The target was the dsRNA-binding fold domain of Dicer-like protein 1 from Aspergillus clavatus.

Target sequence: AIAILARYASSLQYEKETTPQATYVVQSVGNTYVCEVILPEKSPIRGLTGSPAIRKSIAKQSAAFDTCLLLRRHKLLDDFFKSIYHKRLPA

Starting binder sequence: SSEAAKAAMKAANKKIMEKKVENFGKKNIEMPREEVEAKAKKEGKEDEVDKKVAKHKKELAPILKEEVKEGKAAIDKDS

A model of the two together, with the target as the first chain:
């Protein structure tokens, strides 16, 4: 899921060599961790906050999975998890 | 003991992650059949809906398998 989001974020770049990236903010909440996924401003979907997990890596993976589902439901990722913006980028 | 508590937490986290990955696969396989049906009706291809759903399921399976593998590897690495 993290790899899919990385490709999606980079697909939003078209003019400069700077590549936008998905940002992950992990915070401790009690005895758990919660990860928020933040997508580049040009993304129609900002991202979401994932479910609590006991480990940071699990929280991050969980949030990434949920974000992929959200993007798929809004048809920003196609049936094969490719960004709709990537399809028409210049070579 | 402390070791038993750590093992129980690792097992619980693995189960939670596996459940999320399984739900992710189900949602993508069960991608809104209603939308596929509606689009097919507008195009006059209602008898092709089952083929399109089966095609999506078949082509998505290896992608979802790799995503499950990525998630399990992250859990193992974190251990």
């Amino acid at each position: 899921a993290i790899a899919i989001l990385a490709r999606y974020a980079s697909s939003l770049q078209y003019e400069k060599e700077t590549t936008p990236q998905a940002t992950y903010v992990v915070q401790s909440v009690g005895n758990t961790y919660v990860c928020e996924v933040i997508l580049p401003e040009k993304s129609p979907i900002r991202g979401l906050t994932g479910s609590p997990a006991i480990r940071k890596s699990i929280a991050k993976q969980s949030a990434a999975f949920d974000t992929c589902l959200l993007l798929r439901r809004h048809k920003l990722l196609d049936d094969f998890f490719k960004s709709i913006y990537h399809k028409r980028l210049p070579a | 003991s402390s070791e038993a508590a750590k093992a129980a937490m690792k097992a619980a986290n693995k189960k939670i992650m596996e459940k999320k990955v399984e739900n992710f696969g189900k949602k993508n396989i069960e991608m809104p059949r209603e939308e596929v049906e509606a689009k097919a009706k507008k195009e006059g291809k209602e008898d092709e809906v089952d083929k399109k759903v089966a095609k999506h399921k078949k082509e998505l399976a290896p992608i979802l398998k790799e995503e499950v593998k990525e998630g399990k590897a992250a859990i193992d690495k974190d251990s």

All structures and all effects of substitutions were computed predictions, not measurements.

## Trial 1: E59K

E59K was a predicted wash against this target. It reversed a charge on the binder's second helix, but neither version could be placed reliably on the target. The starting sequence remained the working design.

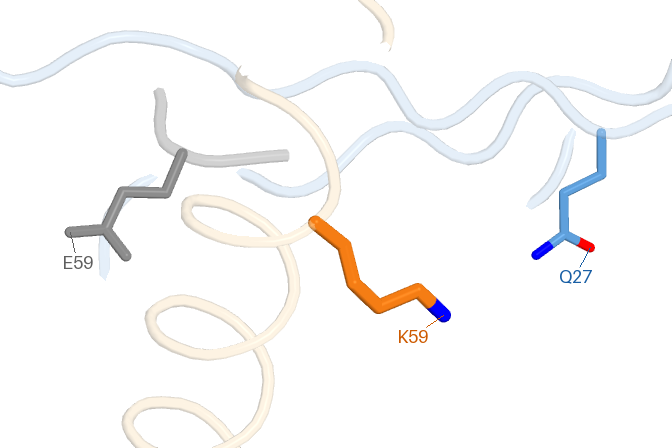
E59K near target Gln27, with the old binder overlaid on the new pose, the old side chain gray, the new one orange and the target residue blue. Throughout, dashed lines are the polar contacts of just the one model drawn; the text follows the consensus of the predictions, so the two can differ.

## Trial 2: A38K

Under A38K, the binder's predicted affinity stayed equally poor. A long, positive side chain replaced a methyl group on the first helix, yet no dependable binding mode emerged, and the substitution was dropped.

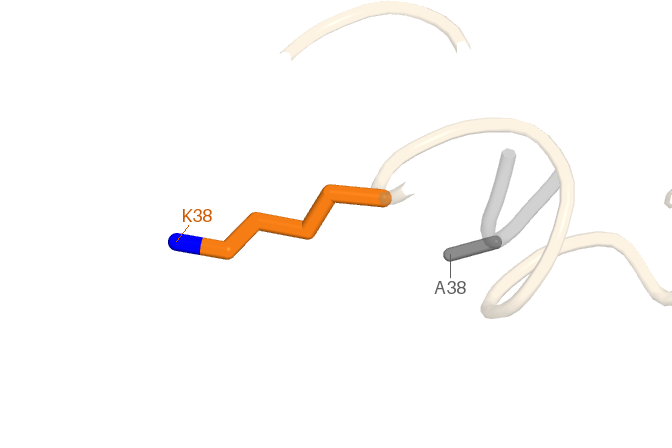
A38K, with the old binder overlaid on the new pose and no target residue close enough to draw.

## Trial 3: N13D

N13D was predicted to make the binder bind better. The complex now had a defined arrangement, in which Asp13 on the first helix formed a salt bridge with target Arg55, hydrogen-bonded to the backbone of target Ile54, and lay against both residues and Ile58.

Aspartate is nearly the size of asparagine but carries a negative charge, so pairing with the arginine plausibly helped settle the binder. N13D entered the working design.

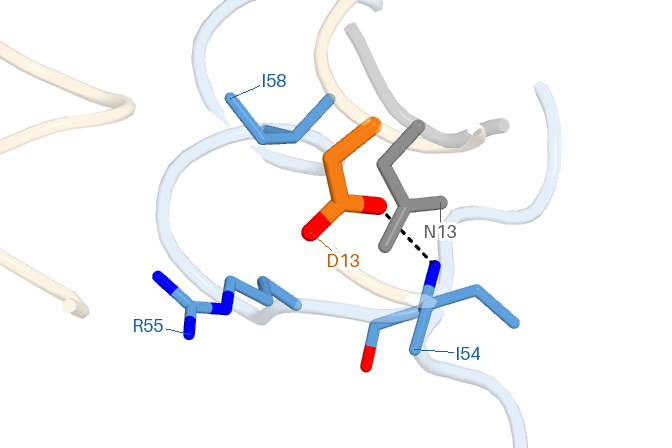
N13D beside target Ile54, Arg55 and Ile58.

## Trial 4: E59K+V68E

E59K+V68E amounted to a wash in predicted binding. On the second helix, Lys59 leaned on target Phe80 as the glutamate had, and position 68 had no lasting target contact in either form. Elsewhere, binder Asp13 lost its salt bridge, Lys20 moved its hydrogen bond from target Ser62 to Ser51, and Pro32 met target Arg72. The pair was not kept.

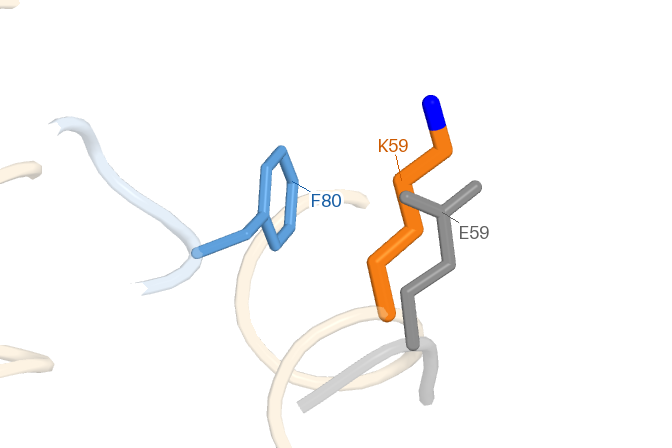
E59K beside target Phe80.

## Trial 5: K20L+A74M

Under K20L+A74M, predicted affinity moved downward, and the binder's placement became uncertain. On the first helix, Lys20 had made a salt bridge with target Asp66, hydrogen-bonded to Ser62 and touched Phe65. On the second, Ala74 had sat against target Gln61, its backbone bonded to Ser57.

Leucine cannot make lysine's polar contacts, and methionine needs more room than alanine. Either could have mattered, and both were discarded.

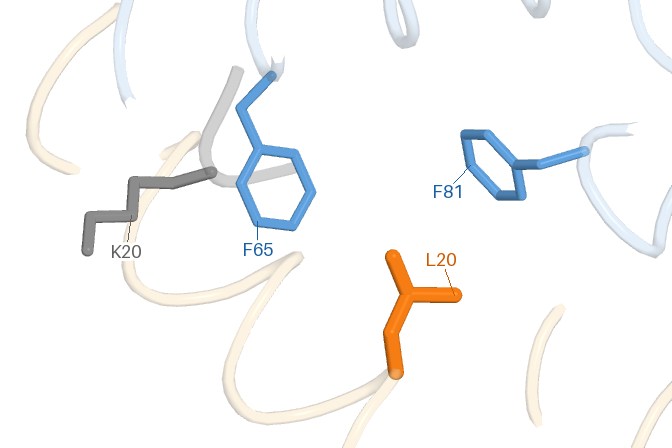
K20L near target Phe65 and Phe81, with the old binder overlaid on the new pose.

## Trial 6: N23E

With N23E, the binder was expected to bind about as before. Neither side chain at this first-helix position engaged the target consistently, which may explain why the added charge mattered little. Binder Lys10 gained contact with target Arg55, while Ala74 lost its contacts with target Ser57 and Gln61. The working design kept Asn23.

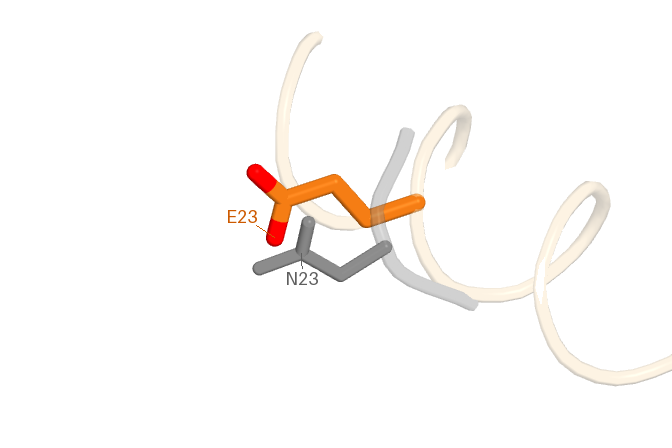
N23E, with no target residue close enough to draw.

## Trial 7: H56W

H56W was a predicted impairment to binding. His56, on the second helix, had rested against the target loop residues Asp79 and Phe80, and with tryptophan no trustworthy arrangement remained. The larger ring may have been hard to fit beside that loop. His56 stayed.

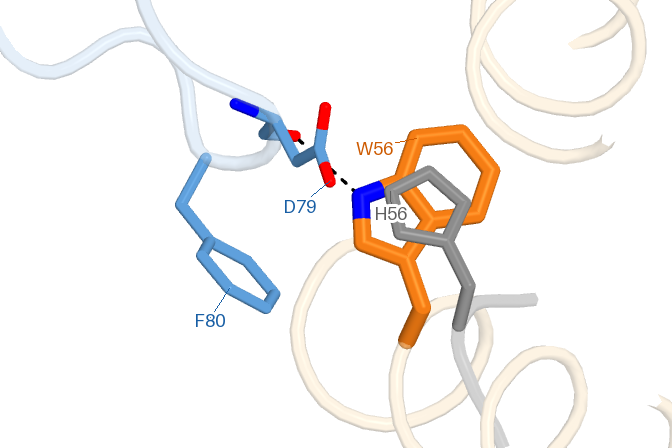
H56W beside target Asp79 and Phe80.

## Trial 8: E59M+E70M

Under E59M+E70M, computed affinity fell, and the binding mode was no longer clear. Binder Glu59 had touched target Phe80, while Glu70, further along the second helix, had contacted target Gln61 and hydrogen-bonded to the backbone of Ala1 and Ile2.

A carboxylate accepts backbone hydrogen bonds far better than methionine does. That made position 70 a reasonable suspect, although neither substitution was tested alone. Both were dropped.

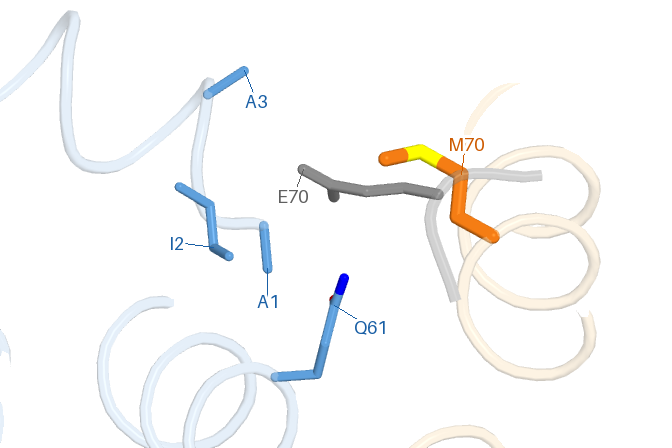
E70M beside target Ala1, Ile2, Ala3 and Gln61.

## Trial 9: M31D+H56L

M31D+H56L was predicted to make the binder bind worse, and left it without a settled position. Met31, on the first helix, had lain against target Arg72, and His56 against target Asp79 and Phe80. Aspartate can pair with arginine but lacks methionine's long nonpolar surface, while leucine lacks histidine's polar ring. Their effects could not be separated, and neither was kept.

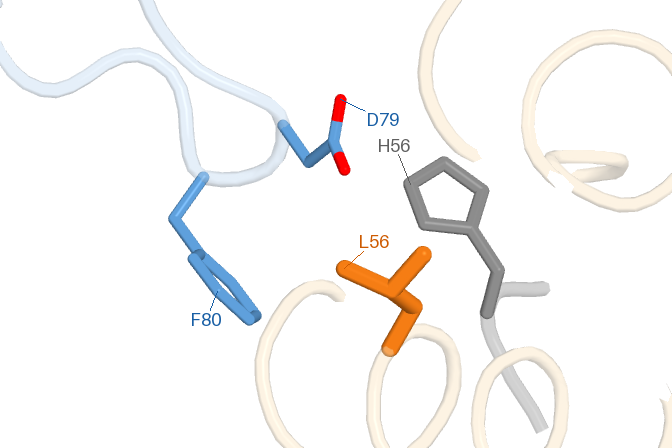
H56L beside target Asp79 and Phe80.

## Trial 10: D13N+V68E

D13N+V68E was a probable impairment to predicted binding. The binder could no longer be placed with confidence. Restoring Asn13 removed the charge that had paired with target Arg55, whereas binder Val68 had no regular partner and V68E had been tolerated in trial 4. The reversion was therefore the likelier cause, and the working design stood.

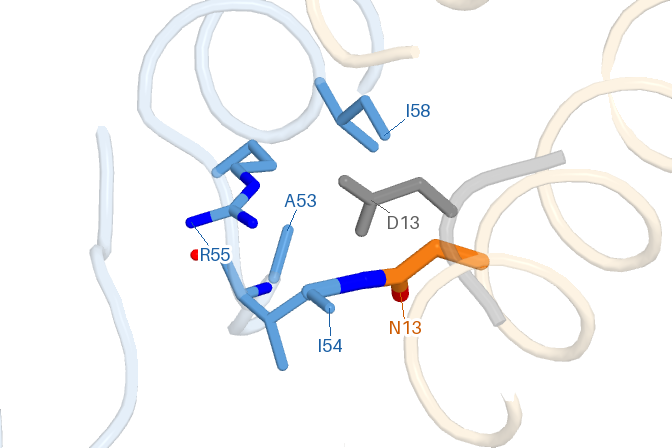
D13N beside target Ala53, Ile54, Arg55 and Ile58.

## Trial 11: H56F+E59K

Under H56F+E59K, modelled affinity declined, and the complex lost its defined geometry. Both original binder residues had touched target Phe80, and His56 had also met Asp79. Since E59K had been tolerated earlier, suspicion fell on phenylalanine, whose ring offers no polar group to an acidic neighbour. The pair was rejected.

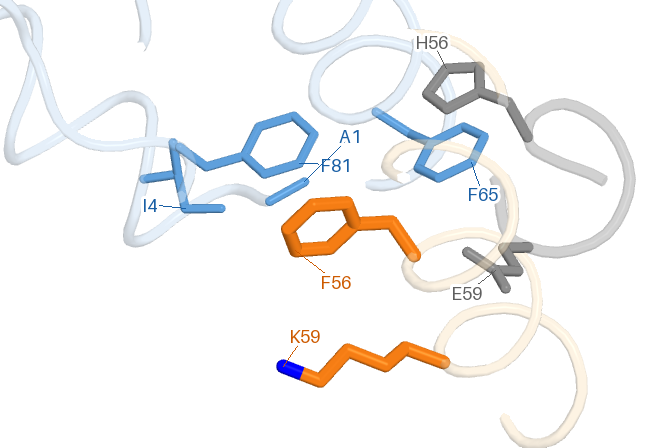
H56F+E59K with target Ala1, Ile4, Phe65 and Phe81, the old binder overlaid on the new pose.

## Trial 12: F24W+N28V

F24W+N28V was predicted to make the binder bind far better. On the first helix, Phe24 had occupied a hydrophobic patch formed by target Phe65, Cys68, Leu69 and Phe81. Trp24 kept all of these but Cys68 and added a hydrogen bond to the Phe65 backbone. Val28 touched target Phe81, as asparagine had, and its backbone gained a hydrogen bond to target Arg72.

Nonpolar valine plausibly suited the Phe81 ring better than an amide did, but this trial could not divide the credit. Both substitutions entered the working design.

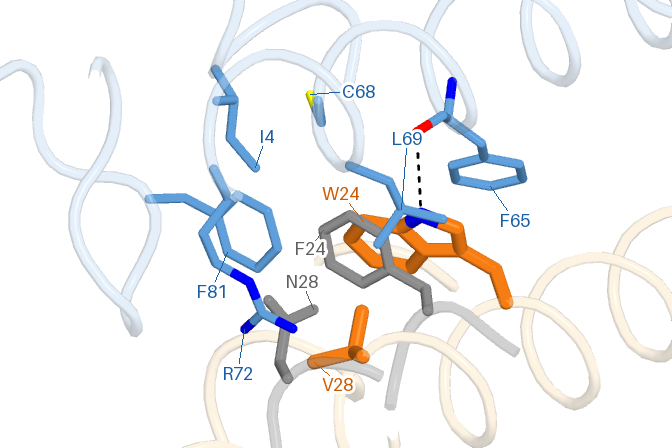
F24W+N28V among target Ile4, Phe65, Cys68, Leu69, Arg72 and Phe81.

## Trial 13: D13Q+I16F

D13Q+I16F came out as a computed wash. Gln13 gave up the salt bridge to target Arg55 but lay against Ile54, Arg55 and Ile58. One helical turn along, Phe16 contacted target Ile58 as isoleucine had.

Broader packing, or new hydrogen bonds such as one from binder His56 to the target Asp79 backbone, may have compensated. The charge at position 13 thus appeared dispensable in this setting, but the pair was not adopted.

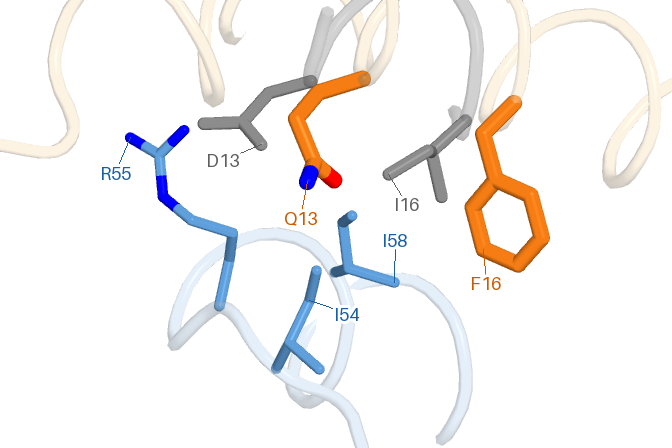
D13Q+I16F beside target Ile54, Arg55 and Ile58.

## Trial 14: K20N+H56D

Under K20N+H56D, predicted affinity hardly moved. Binder Lys20 had rested on target Ile58, while the shorter Asn20 only grazed Ile58, Gln61 and Phe65. Asp56 brought a negative charge close to target Asp79.

Both changes looked unfavorable, so the local contacts did not explain the outcome. A new salt bridge from binder Asp78 to target Arg55 may have offset them. The working design was unchanged.

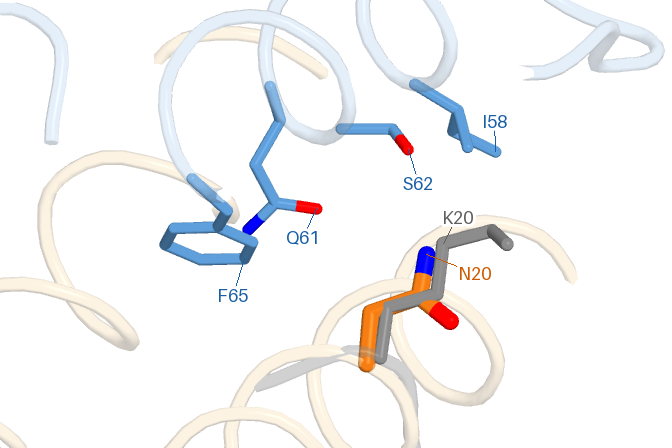
K20N near target Ile58, Gln61, Ser62 and Phe65.

## Trial 15: H56A+D78S

With H56A+D78S, the binder was expected to bind far worse, and no reliable complex was found. His56 had touched target Asp79, and Asp78, in the binder's terminal loop, had hydrogen-bonded to target Ser57. Shortening both side chains may have loosened two widely separated attachments at once. Neither substitution was carried forward.

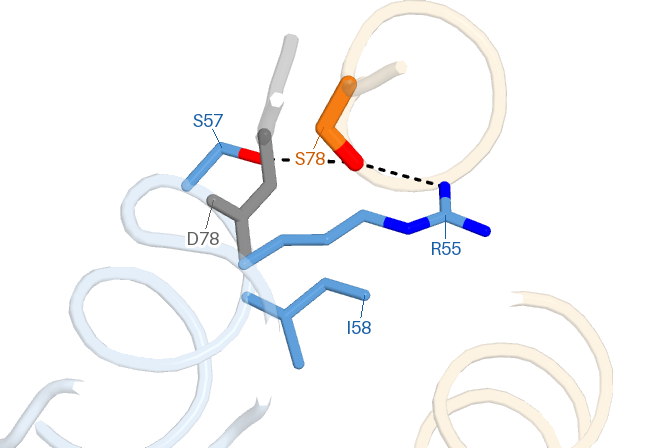
D78S near target Arg55, Ser57 and Ile58, with the old binder overlaid on the new pose.

## Trial 16: W24M+H56Y

W24M+H56Y was a predicted impairment. Met24 still touched target Phe65 and Leu69 but lost Phe81 and the backbone hydrogen bond. Nearby, binder Lys27 parted from target Leu69, and Met31 from target Arg72 and Arg73. Tyr56, by contrast, kept target Asp79 and added Phe80 and a hydrogen bond to Arg72.

These contacts suggested that losing the aromatic ring at position 24 was costly, though tyrosine could have contributed. Both were discarded.

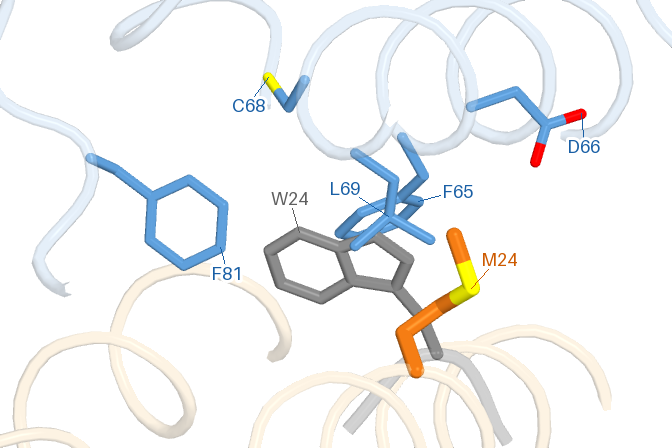
W24M among target Phe65, Asp66, Cys68, Leu69 and Phe81.

## Trial 17: W24F+P32Y

Under W24F+P32Y, predicted affinity moved sharply upward. Phe24 lacked tryptophan's hydrogen bond but regained target Cys68 alongside Phe65, Leu69 and Phe81. Pro32 had touched target Arg72, whereas Tyr32 lay against Asp79, and binder Glu35 gained a salt bridge with Arg72.

Proline has no backbone amide hydrogen and tends to disturb helices, so replacing it may have improved the first helix's geometry as well as adding surface. P32Y was not tested alone, however. Both substitutions were kept.

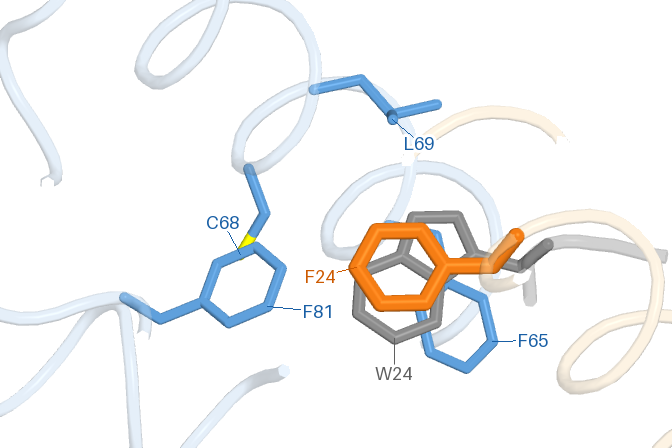
W24F among target Phe65, Cys68, Leu69 and Phe81.

## The resulting design and the target's preferences

The best design overall came from trial 17 and was predicted to bind far better than the start. With position 24 back to phenylalanine, its net changes were N13D+N28V+P32Y.

Final binder sequence: SSEAAKAAMKAADKKIMEKKVENFGKKVIEMYREEVEAKAKKEGKEDEVDKKVAKHKKELAPILKEEVKEGKAAIDKDS

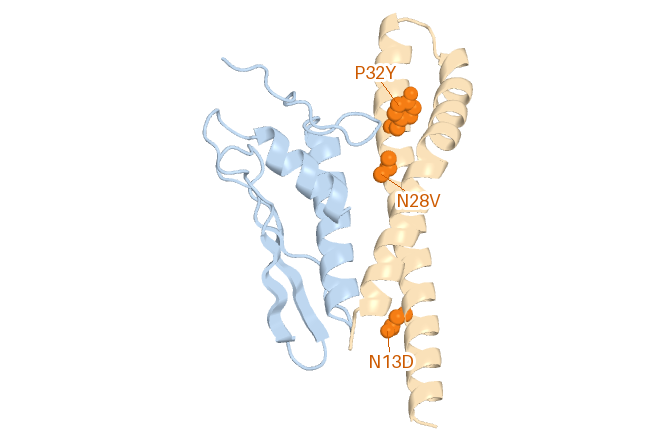
The whole final complex, with the target pale blue, the binder pale orange and side chains that differ from the start as orange spheres.

The predictions favored a hydrophobic center on the binder's first helix: an aromatic residue at position 24 against target Phe65, Leu69 and Phe81, flanked by nonpolar Val21, Val28 and Met31. Binder Ile16 and Met17 extended this surface over target Ile58, and Tyr32 reached target Asp79. From the second helix, His56, Glu59 and Ile63 covered target Phe80.

Around that center, the favored design matched the target's arginines with acidic side chains: binder Asp13 with Arg55, Glu35 with Arg72 and Glu34 with Arg73. Glutamine also served at position 13 when paired with I16F. Binder Glu67 and Glu70 hydrogen-bonded to the backbone at the start of the target chain, while Lys20 and Asp78 bonded to target Ser62 and Ser57, respectively.

The predictions disfavored asparagine at binder position 13 and tryptophan at 56. On the weaker evidence of paired substitutions, they also argued against other bulky aromatic or nonpolar replacements for His56, methionine at 24, aspartate at 31, and exchanging Lys20, Glu70 or Asp78 for leucine, methionine or serine, respectively.